Researcher: A tyrosine on one of the target's strands touches both helices of this minibinder, with a second tyrosine close by. The target is a cupin type-2 domain-containing protein from the Terrabacteria group.

Target sequence: MTTPQIKVFRGEDHSQPDTEQTSGMSRQELAATASSWVGMVRISPGMVSGWHHQGDNDSYIYVVSGRARGEFGSGGKEHVEAGPGEVIHVPKHIVHREINPADQETLTFLVRVGLEPYVVNVDGPQG

Starting binder: SELERLFRELNRKLEQLIQEYFQMLNAPGFDRKEPPDEQALEELIQRIADVMIQIIEVQRAMQ

Folding the sequences together gives this model.
Amino acid sequence: MTTPQIKVFRGEDHSQPDTEQTSGMSRQELAATASSWVGMVRISPGMVSGWHHQGDNDSYIYVVSGRARGEFGSGGKEHVEAGPGEVIHVPKHIVHREINPADQETLTFLVRVGLEPYVVNVDGPQG
Amino acid sequence: SELERLFRELNRKLEQLIQEYFQMLNAPGFDRKEPPDEQALEELIQRIADVMIQIIEVQRAMQ
Repeated sequence: MTTPQIKVFRGEDHSQPDTEQTSGMSRQELAATASSWVGMVRISPGMVSGWHHQGDNDSYIYVVSGRARGEFGSGGKEHVEAGPGEVIHVPKHIVHREINPADQETLTFLVRVGLEPYVVNVDGPQG
Repeated sequence: SELERLFRELNRKLEQLIQEYFQMLNAPGFDRKEPPDEQALEELIQRIADVMIQIIEVQRAMQ
């Protein structure tokens, strides 16, 4: 199986991180509409986020470079992992956390669909 | 295989859509907070999301 070639898409150097939501993760808004948000997300090596969900929003995370891991499900026992050219879908209301399992930065292109951009931090995985 | 070929084609399509997206962002007069043609931007974002969904379906089928 051949992984597609990954390219870094660079806009003008006017793109700046808006606000970091989690230590070791920087988000750079590229555009937003009434019902969507698009940005680039850089994830530091070895980063493990807190547990959270995004309410009534779906997220689609395209890995540009590096690797991304999501943990979810009862007791946090389920996971997905994606490399360059692959997409992770985080459904509405799902409690999860993000992990960069590698020793190098991960770059993703994130599309969030929904009317309100909520991140709701929780204490741990849910059942 | 056919699934590997489709995966590559969907990734190329996604790259093209992302390039169109950056072209729109870099166009004169673009304002991230108030895009001049919000409908067109939202439609492009939806097309990108749709291709991402197709990539997910191909990924699942390849497993």

Modeller: Those are the target's Tyr62 and Tyr60. All structures and outcomes here are predictions, with no binding measurements behind them. Every replacement is in the binder, and each variant is compared with the parent sequence, the best design so far.

Researcher: What does A49L do? Ala49, on helix 2, only grazes target Val111.

Modeller: Predicted affinity increases greatly, and this becomes the parent sequence. Leu49 reaches target Tyr60, Val111 and Val113, probably filling hydrophobic space that alanine leaves empty.

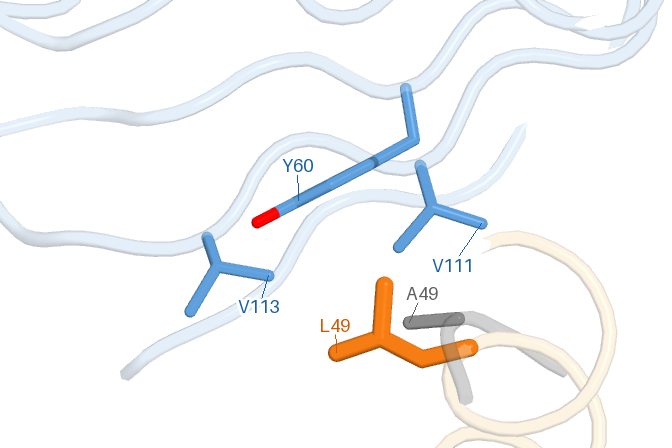
A49L beside target Tyr60, Val111 and Val113, with the old side chain gray, the new one orange and target residues blue. Only one of the repeated predictions is pictured each time, with dashes for its possible hydrogen bonds; a bond that most other predictions lack is treated as absent in the text.

Researcher: And N11D with M52I? Asn11 hydrogen-bonds to target Tyr62 and the Gly85 backbone; Met52 rests against target Tyr60, Val87, Phe109 and Val111.

Modeller: The modelled interface deteriorates sharply, leaving no reliable placement. Aspartate lacks asparagine's hydrogen-bond donor, and branched isoleucine has less reach than methionine. Either could be responsible.

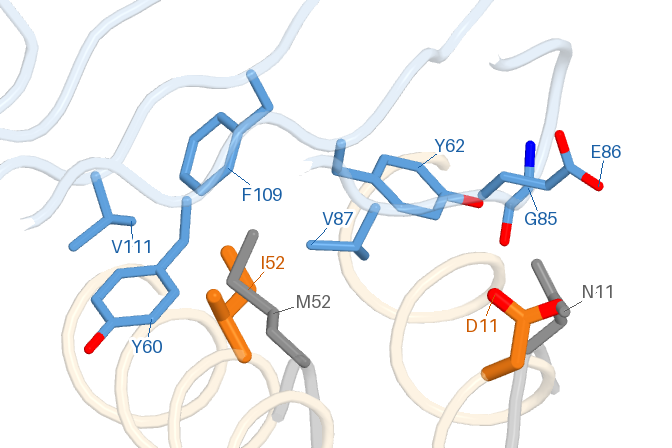
M52I and N11D with target Tyr60, Tyr62, Gly85, Val87, Phe109 and Val111.

Researcher: What about F22N, E38Q and I48M? Phe22 touches target Leu30 and Met40, Ile48 touches target Phe109, and Glu38 has no lasting partner.

Modeller: Predicted affinity holds about level. Asn22 meets target Phe9, Met48 keeps Phe109, and Gln38 stays free. The ring at 22 appears dispensable here.

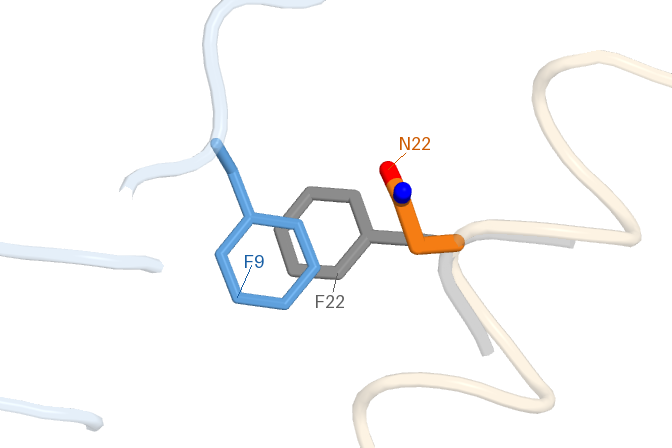
F22N near target Phe9, with the old binder superimposed on the new pose.

Researcher: Take Q16R, R32V and E42D. Gln16 makes no stable contact, the loop's Arg32 brushes target Glu29 and Leu30, and Glu42 hydrogen-bonds to target Thr33.

Modeller: The modelled interface is essentially unchanged. Val32 settles against target Ala31, the shorter Asp42 only skims Thr33, and Arg16 remains unengaged. A small gain may offset a small loss.

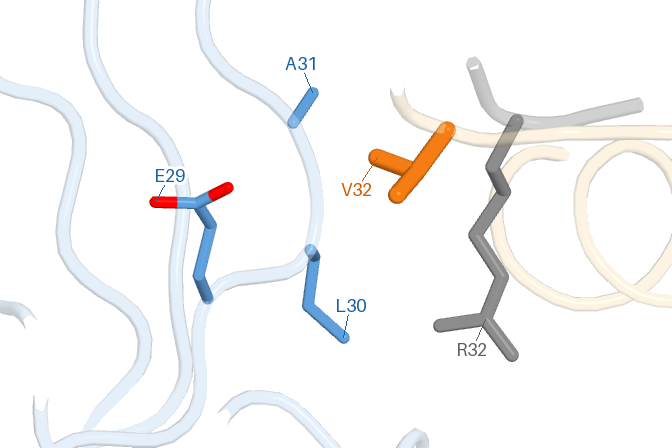
R32V with target Glu29, Leu30 and Ala31.

Researcher: How do F22V, I53F and Q59V fare? On the target, Phe22 contacts Leu30 and Met40, Ile53 contacts Tyr60, and Gln59 lies against Glu86 while hydrogen-bonding to the Val87 backbone.

Modeller: Predicted affinity decreases steeply, and the binder's position becomes uncertain. Valine favors helices poorly, and phenylalanine might crowd Tyr60, but the effects cannot be separated.

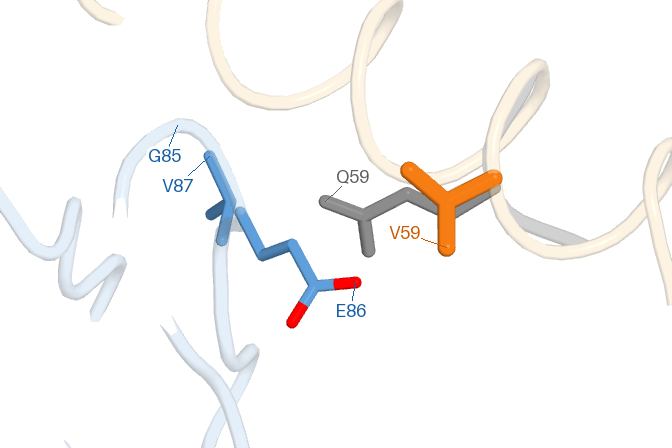
Q59V near target Gly85, Glu86 and Val87, with the variant superimposed on the earlier pose.

Researcher: And L14V, E42M and Q59D? Leu14 leans on target Tyr62, while Glu42 and Gln59 make the hydrogen bonds just described.

Modeller: There is a large deterioration in the modelled interface, with no dependable pose. Asp59 might repel target Glu86, though the other replacements could matter as much.

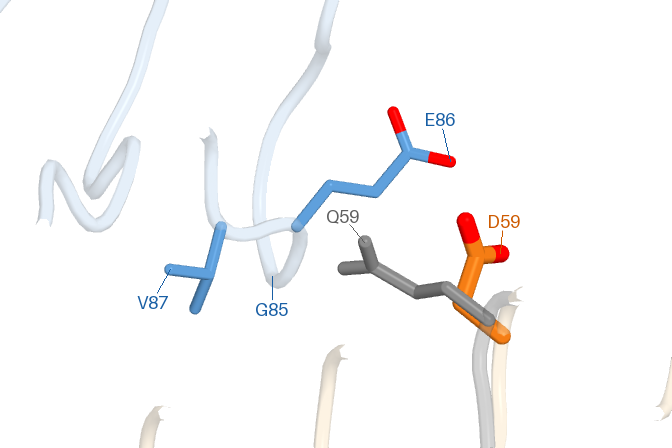
Q59D near target Gly85, Glu86 and Val87, with the variant superimposed on the earlier pose.

Researcher: What happens with I55W alone? Ile55 sits against target Val87.

Modeller: Predicted affinity decreases severely. No convincing pose emerges, suggesting that tryptophan is too bulky for this spot.

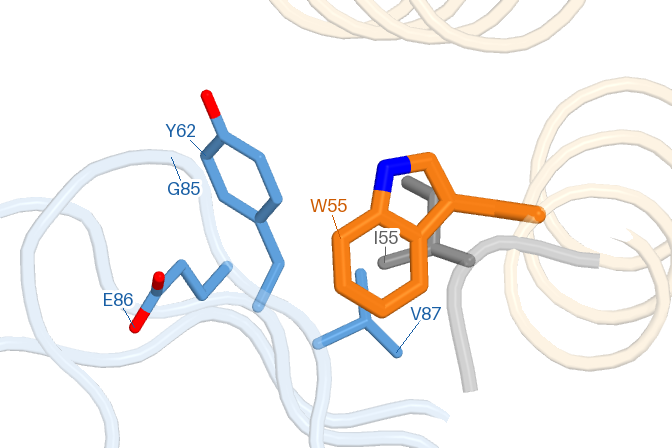
I55W with target Tyr62, Gly85, Glu86 and Val87.

Researcher: Consider E15R, L49V and I55L. Glu15 hydrogen-bonds to target Tyr62, Leu49 covers target Tyr60, Val111 and Val113, and Ile55 meets target Val87.

Modeller: The modelled interface improves, and all three enter the parent sequence. Arg15 keeps the hydrogen bond and adds target Ile6, Val49 retains Tyr60 and Val111, and Leu55 stays on Val87. Binder Arg32 also forms a salt bridge with target Glu29. Arginine's reach may help, but no replacement earns individual credit.

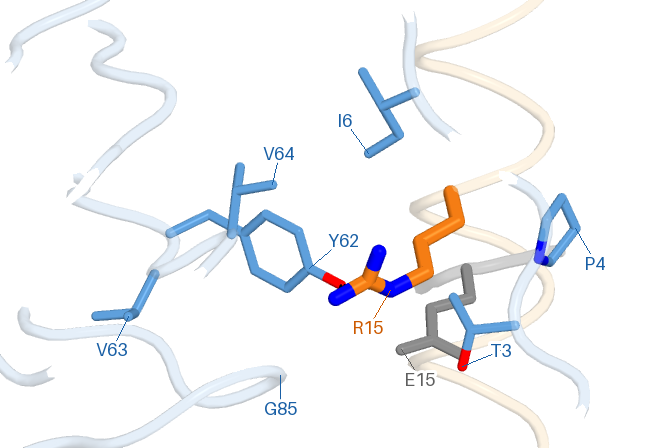
E15R with target Pro4, Ile6, Tyr62 and Gly85.

Researcher: What of F7W with F22H? Phe7 touches target Glu86, and Phe22 now touches target Phe9, Leu30 and Phe109.

Modeller: A large decrease in predicted affinity follows. Trp7 lies on target Gly85, His22 hardly reaches Leu30 and Met40, and the salt bridge disappears. Histidine may fit this hydrophobic patch badly, though it is not changed alone.

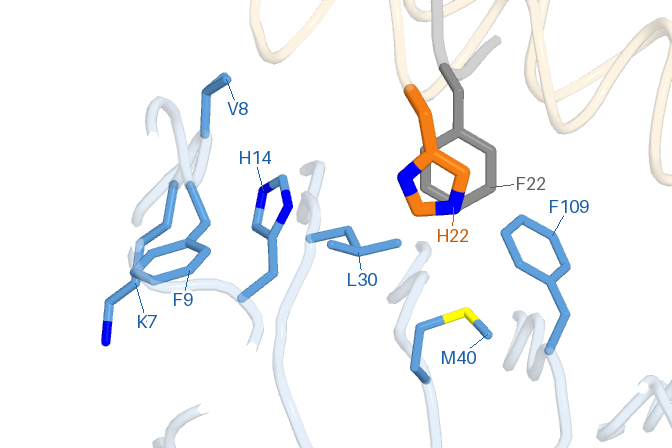
F22H with target Phe9, Leu30, Met40 and Phe109.

Researcher: And Y21F with R47K? Tyr21 nestles among target Leu30, Ala31, Val38 and Phe109; Arg47 has no steady partner.

Modeller: Predicted affinity increases, so the parent sequence takes both. Phe21 keeps all four neighbors, and Lys47 stays free. Shedding a hydroxyl in nonpolar surroundings may help, but the contacts themselves show no cause.

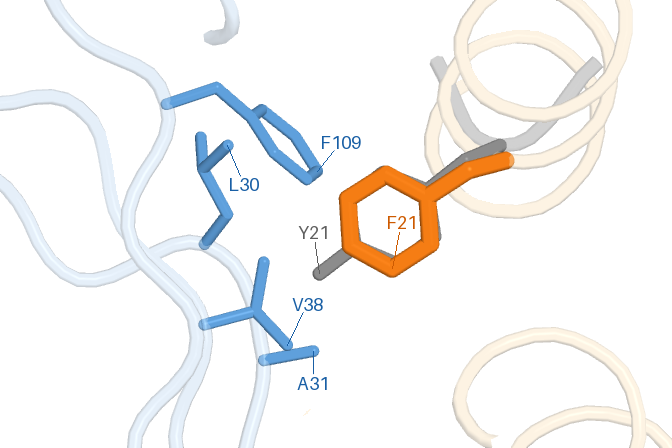
Y21F among target Leu30, Ala31, Val38 and Phe109.

Researcher: How about F22L and F30W? Phe22 here spans target Ile6, Phe9, Leu30 and Met40, while the binder's Phe30 has no regular contact.

Modeller: Predicted affinity scarcely moves. Leu22 merely brushes target Leu30, Trp30 stays unengaged, and the salt bridge is lost. Those contacts apparently contribute little.

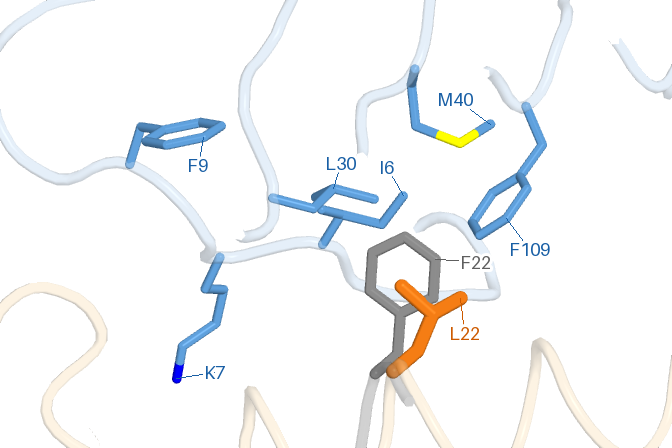
F22L with target Ile6, Phe9, Leu30 and Met40.

Researcher: Suppose F21H accompanies F22H. Both rings touch target Leu30, with Phe21 also on Ala31, Val38 and Phe109, and Phe22 on Ile6, Phe9 and Met40.

Modeller: The modelled interface deteriorates. His21 keeps only Leu30 and Val38, while His22 turns to hydrogen-bond with the target's Lys7 backbone. That bond probably cannot repay the lost hydrophobic packing.

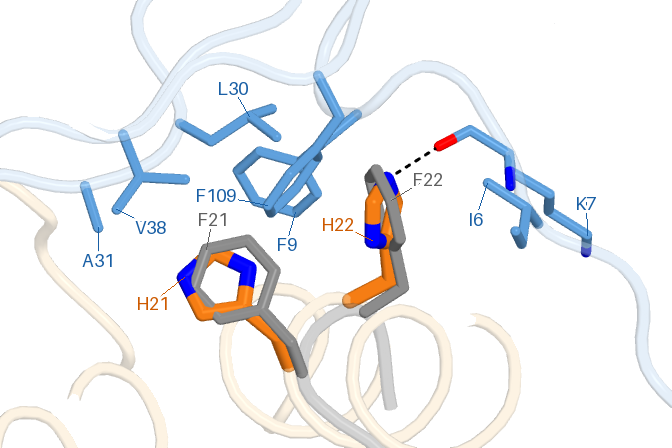
F21H and F22H with target Lys7, Leu30, Ala31, Val38 and Phe109.

Researcher: What do R15K and L55I do? Arg15 now rests on target Pro4, and Leu55 on target Val87.

Modeller: They leave predicted affinity about the same. Lys15 grazes target Tyr62, and Ile55 keeps Val87. Neither position seems to need that exact side chain.

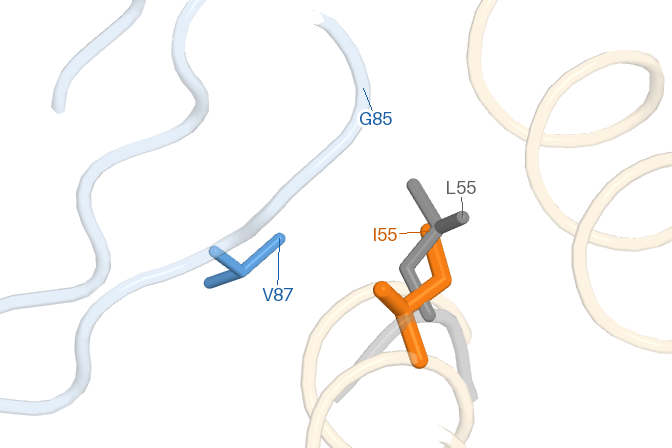
L55I beside target Gly85 and Val87.

Researcher: And F7W, L25I and Q59S? Phe7 and Gln59 touch target Glu86, Gln59 also bonds to the Val87 backbone, and Leu25 meets target Leu30.

Modeller: The modelled interface is comparable. Trp7 moves to target Gly85, Ile25 keeps Leu30, and Ser59 loses contact. Gln59's hydrogen bond thus looks optional, and tolerance of Trp7 points toward His22 in their earlier pairing.

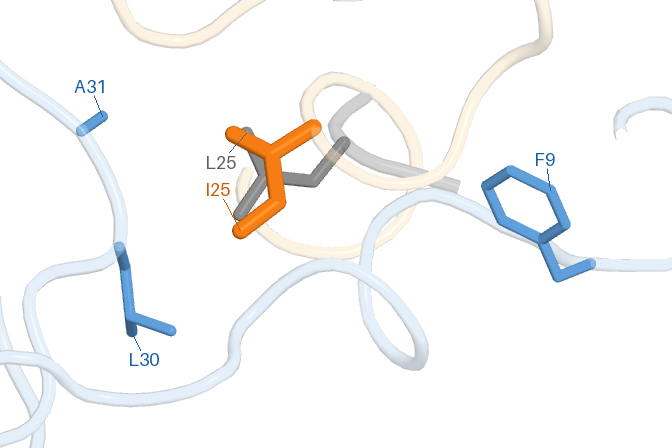
L25I with target Phe9, Leu30 and Ala31.

Researcher: What about L14Y, where leucine contacts target Tyr62?

Modeller: Predicted affinity stays similar. Tyr14 holds that contact, but binder Ile18 loses Tyr62 and Ile48 loses target Phe109, so the ring seems to fit without net benefit.

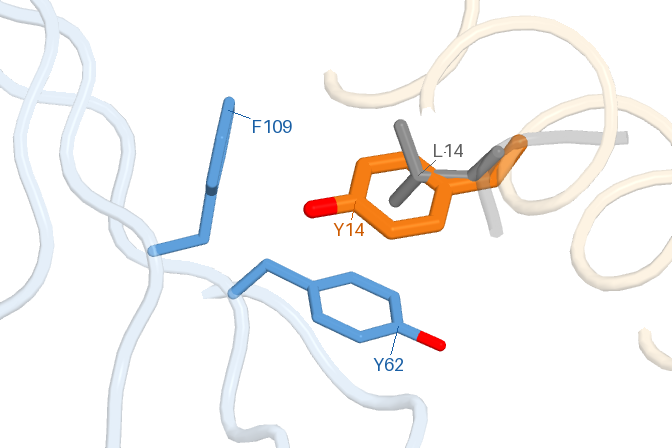
L14Y with target Tyr62 and Phe109.

Researcher: And L14K, replacing the same leucine against Tyr62?

Modeller: The modelled interface shows no real change. Lys14 lies along Tyr62 and hydrogen-bonds to the target's Gly85 backbone, while binder Asn11 loses its bond to Tyr62. The exchange may roughly balance.

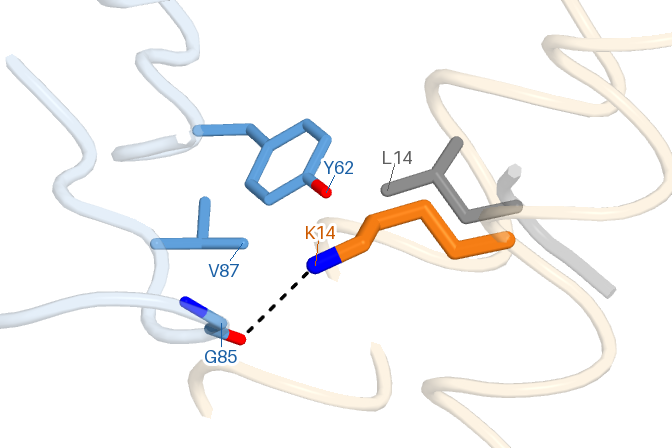
L14K with target Tyr62, Gly85 and Val87.

Researcher: Take N11D, F21L and L25F. Asn11 bonds to target Tyr62 and Gly85, Phe21 contacts target Leu30, Ala31, Val38 and Phe109, and Leu25 touches Leu30.

Modeller: Predicted affinity decreases greatly, and the binder shifts. Asp11 keeps only the Tyr62 bond, Leu21 loses Ala31, and Phe25 moves onto target Phe9 and Ala31. Aspartate's inability to donate a hydrogen bond to Gly85 could explain both N11D variants, although neither isolates it.

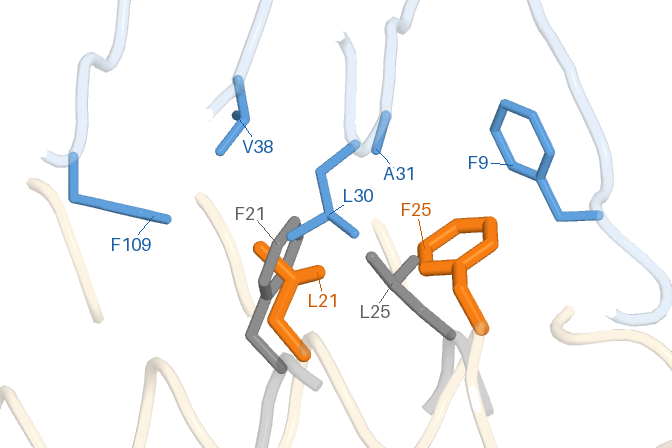
F21L and L25F with target Phe9, Leu30, Ala31, Val38 and Phe109.

Researcher: How do I53Q and L55V compare? Ile53 touches target Tyr60, and Leu55 touches target Val87.

Modeller: Predicted affinity is roughly unchanged. Gln53 both lies against Tyr60 and hydrogen-bonds to it, while Val55 keeps Val87. Tyrosine's ring and hydroxyl seem to accommodate either kind of neighbor.

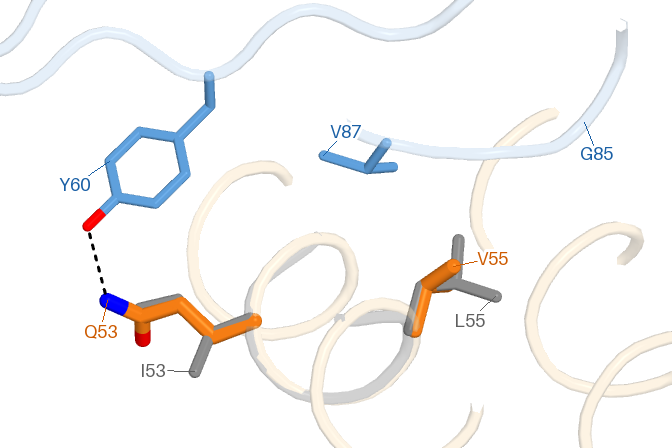
L55V and I53Q with target Tyr60, Gly85 and Val87.

Researcher: Which design is best overall?

Modeller: The one carrying E15R, Y21F, R47K, A49V and I55L. Its modelled interface is confidently placed and greatly improved over the start.

Final binder: SELERLFRELNRKLRQLIQEFFQMLNAPGFDRKEPPDEQALEELIQKIVDVMIQLIEVQRAMQ

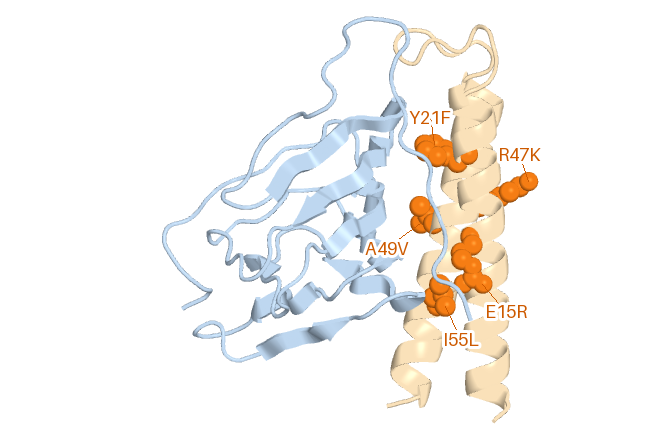
The final complex, with the target pale blue, the binder pale orange and side chains that differ from the start as orange spheres.

Researcher: So what does this target want from a binder?

Modeller: The predictions favor hydrophobic coverage of its strands. At binder position 49, that means leucine or valine against target Tyr60 and Val111, rather than alanine. At 55, it means valine, isoleucine or leucine against target Val87. They also favor keeping Phe21 among target Leu30, Ala31, Val38 and Phe109, Met52 across the hydrophobic center, and Asn11 bonded to target Tyr62 and Gly85, although those three are only changed alongside other replacements.

Binder positions 14, 15, 53 and 59 accept some variety, and 22 tolerates leucine or asparagine. The clearest thing to avoid is tryptophan at 55. Aspartate at 11 and histidine at 22 are also suspect, since predicted affinity decreases in every variant carrying either.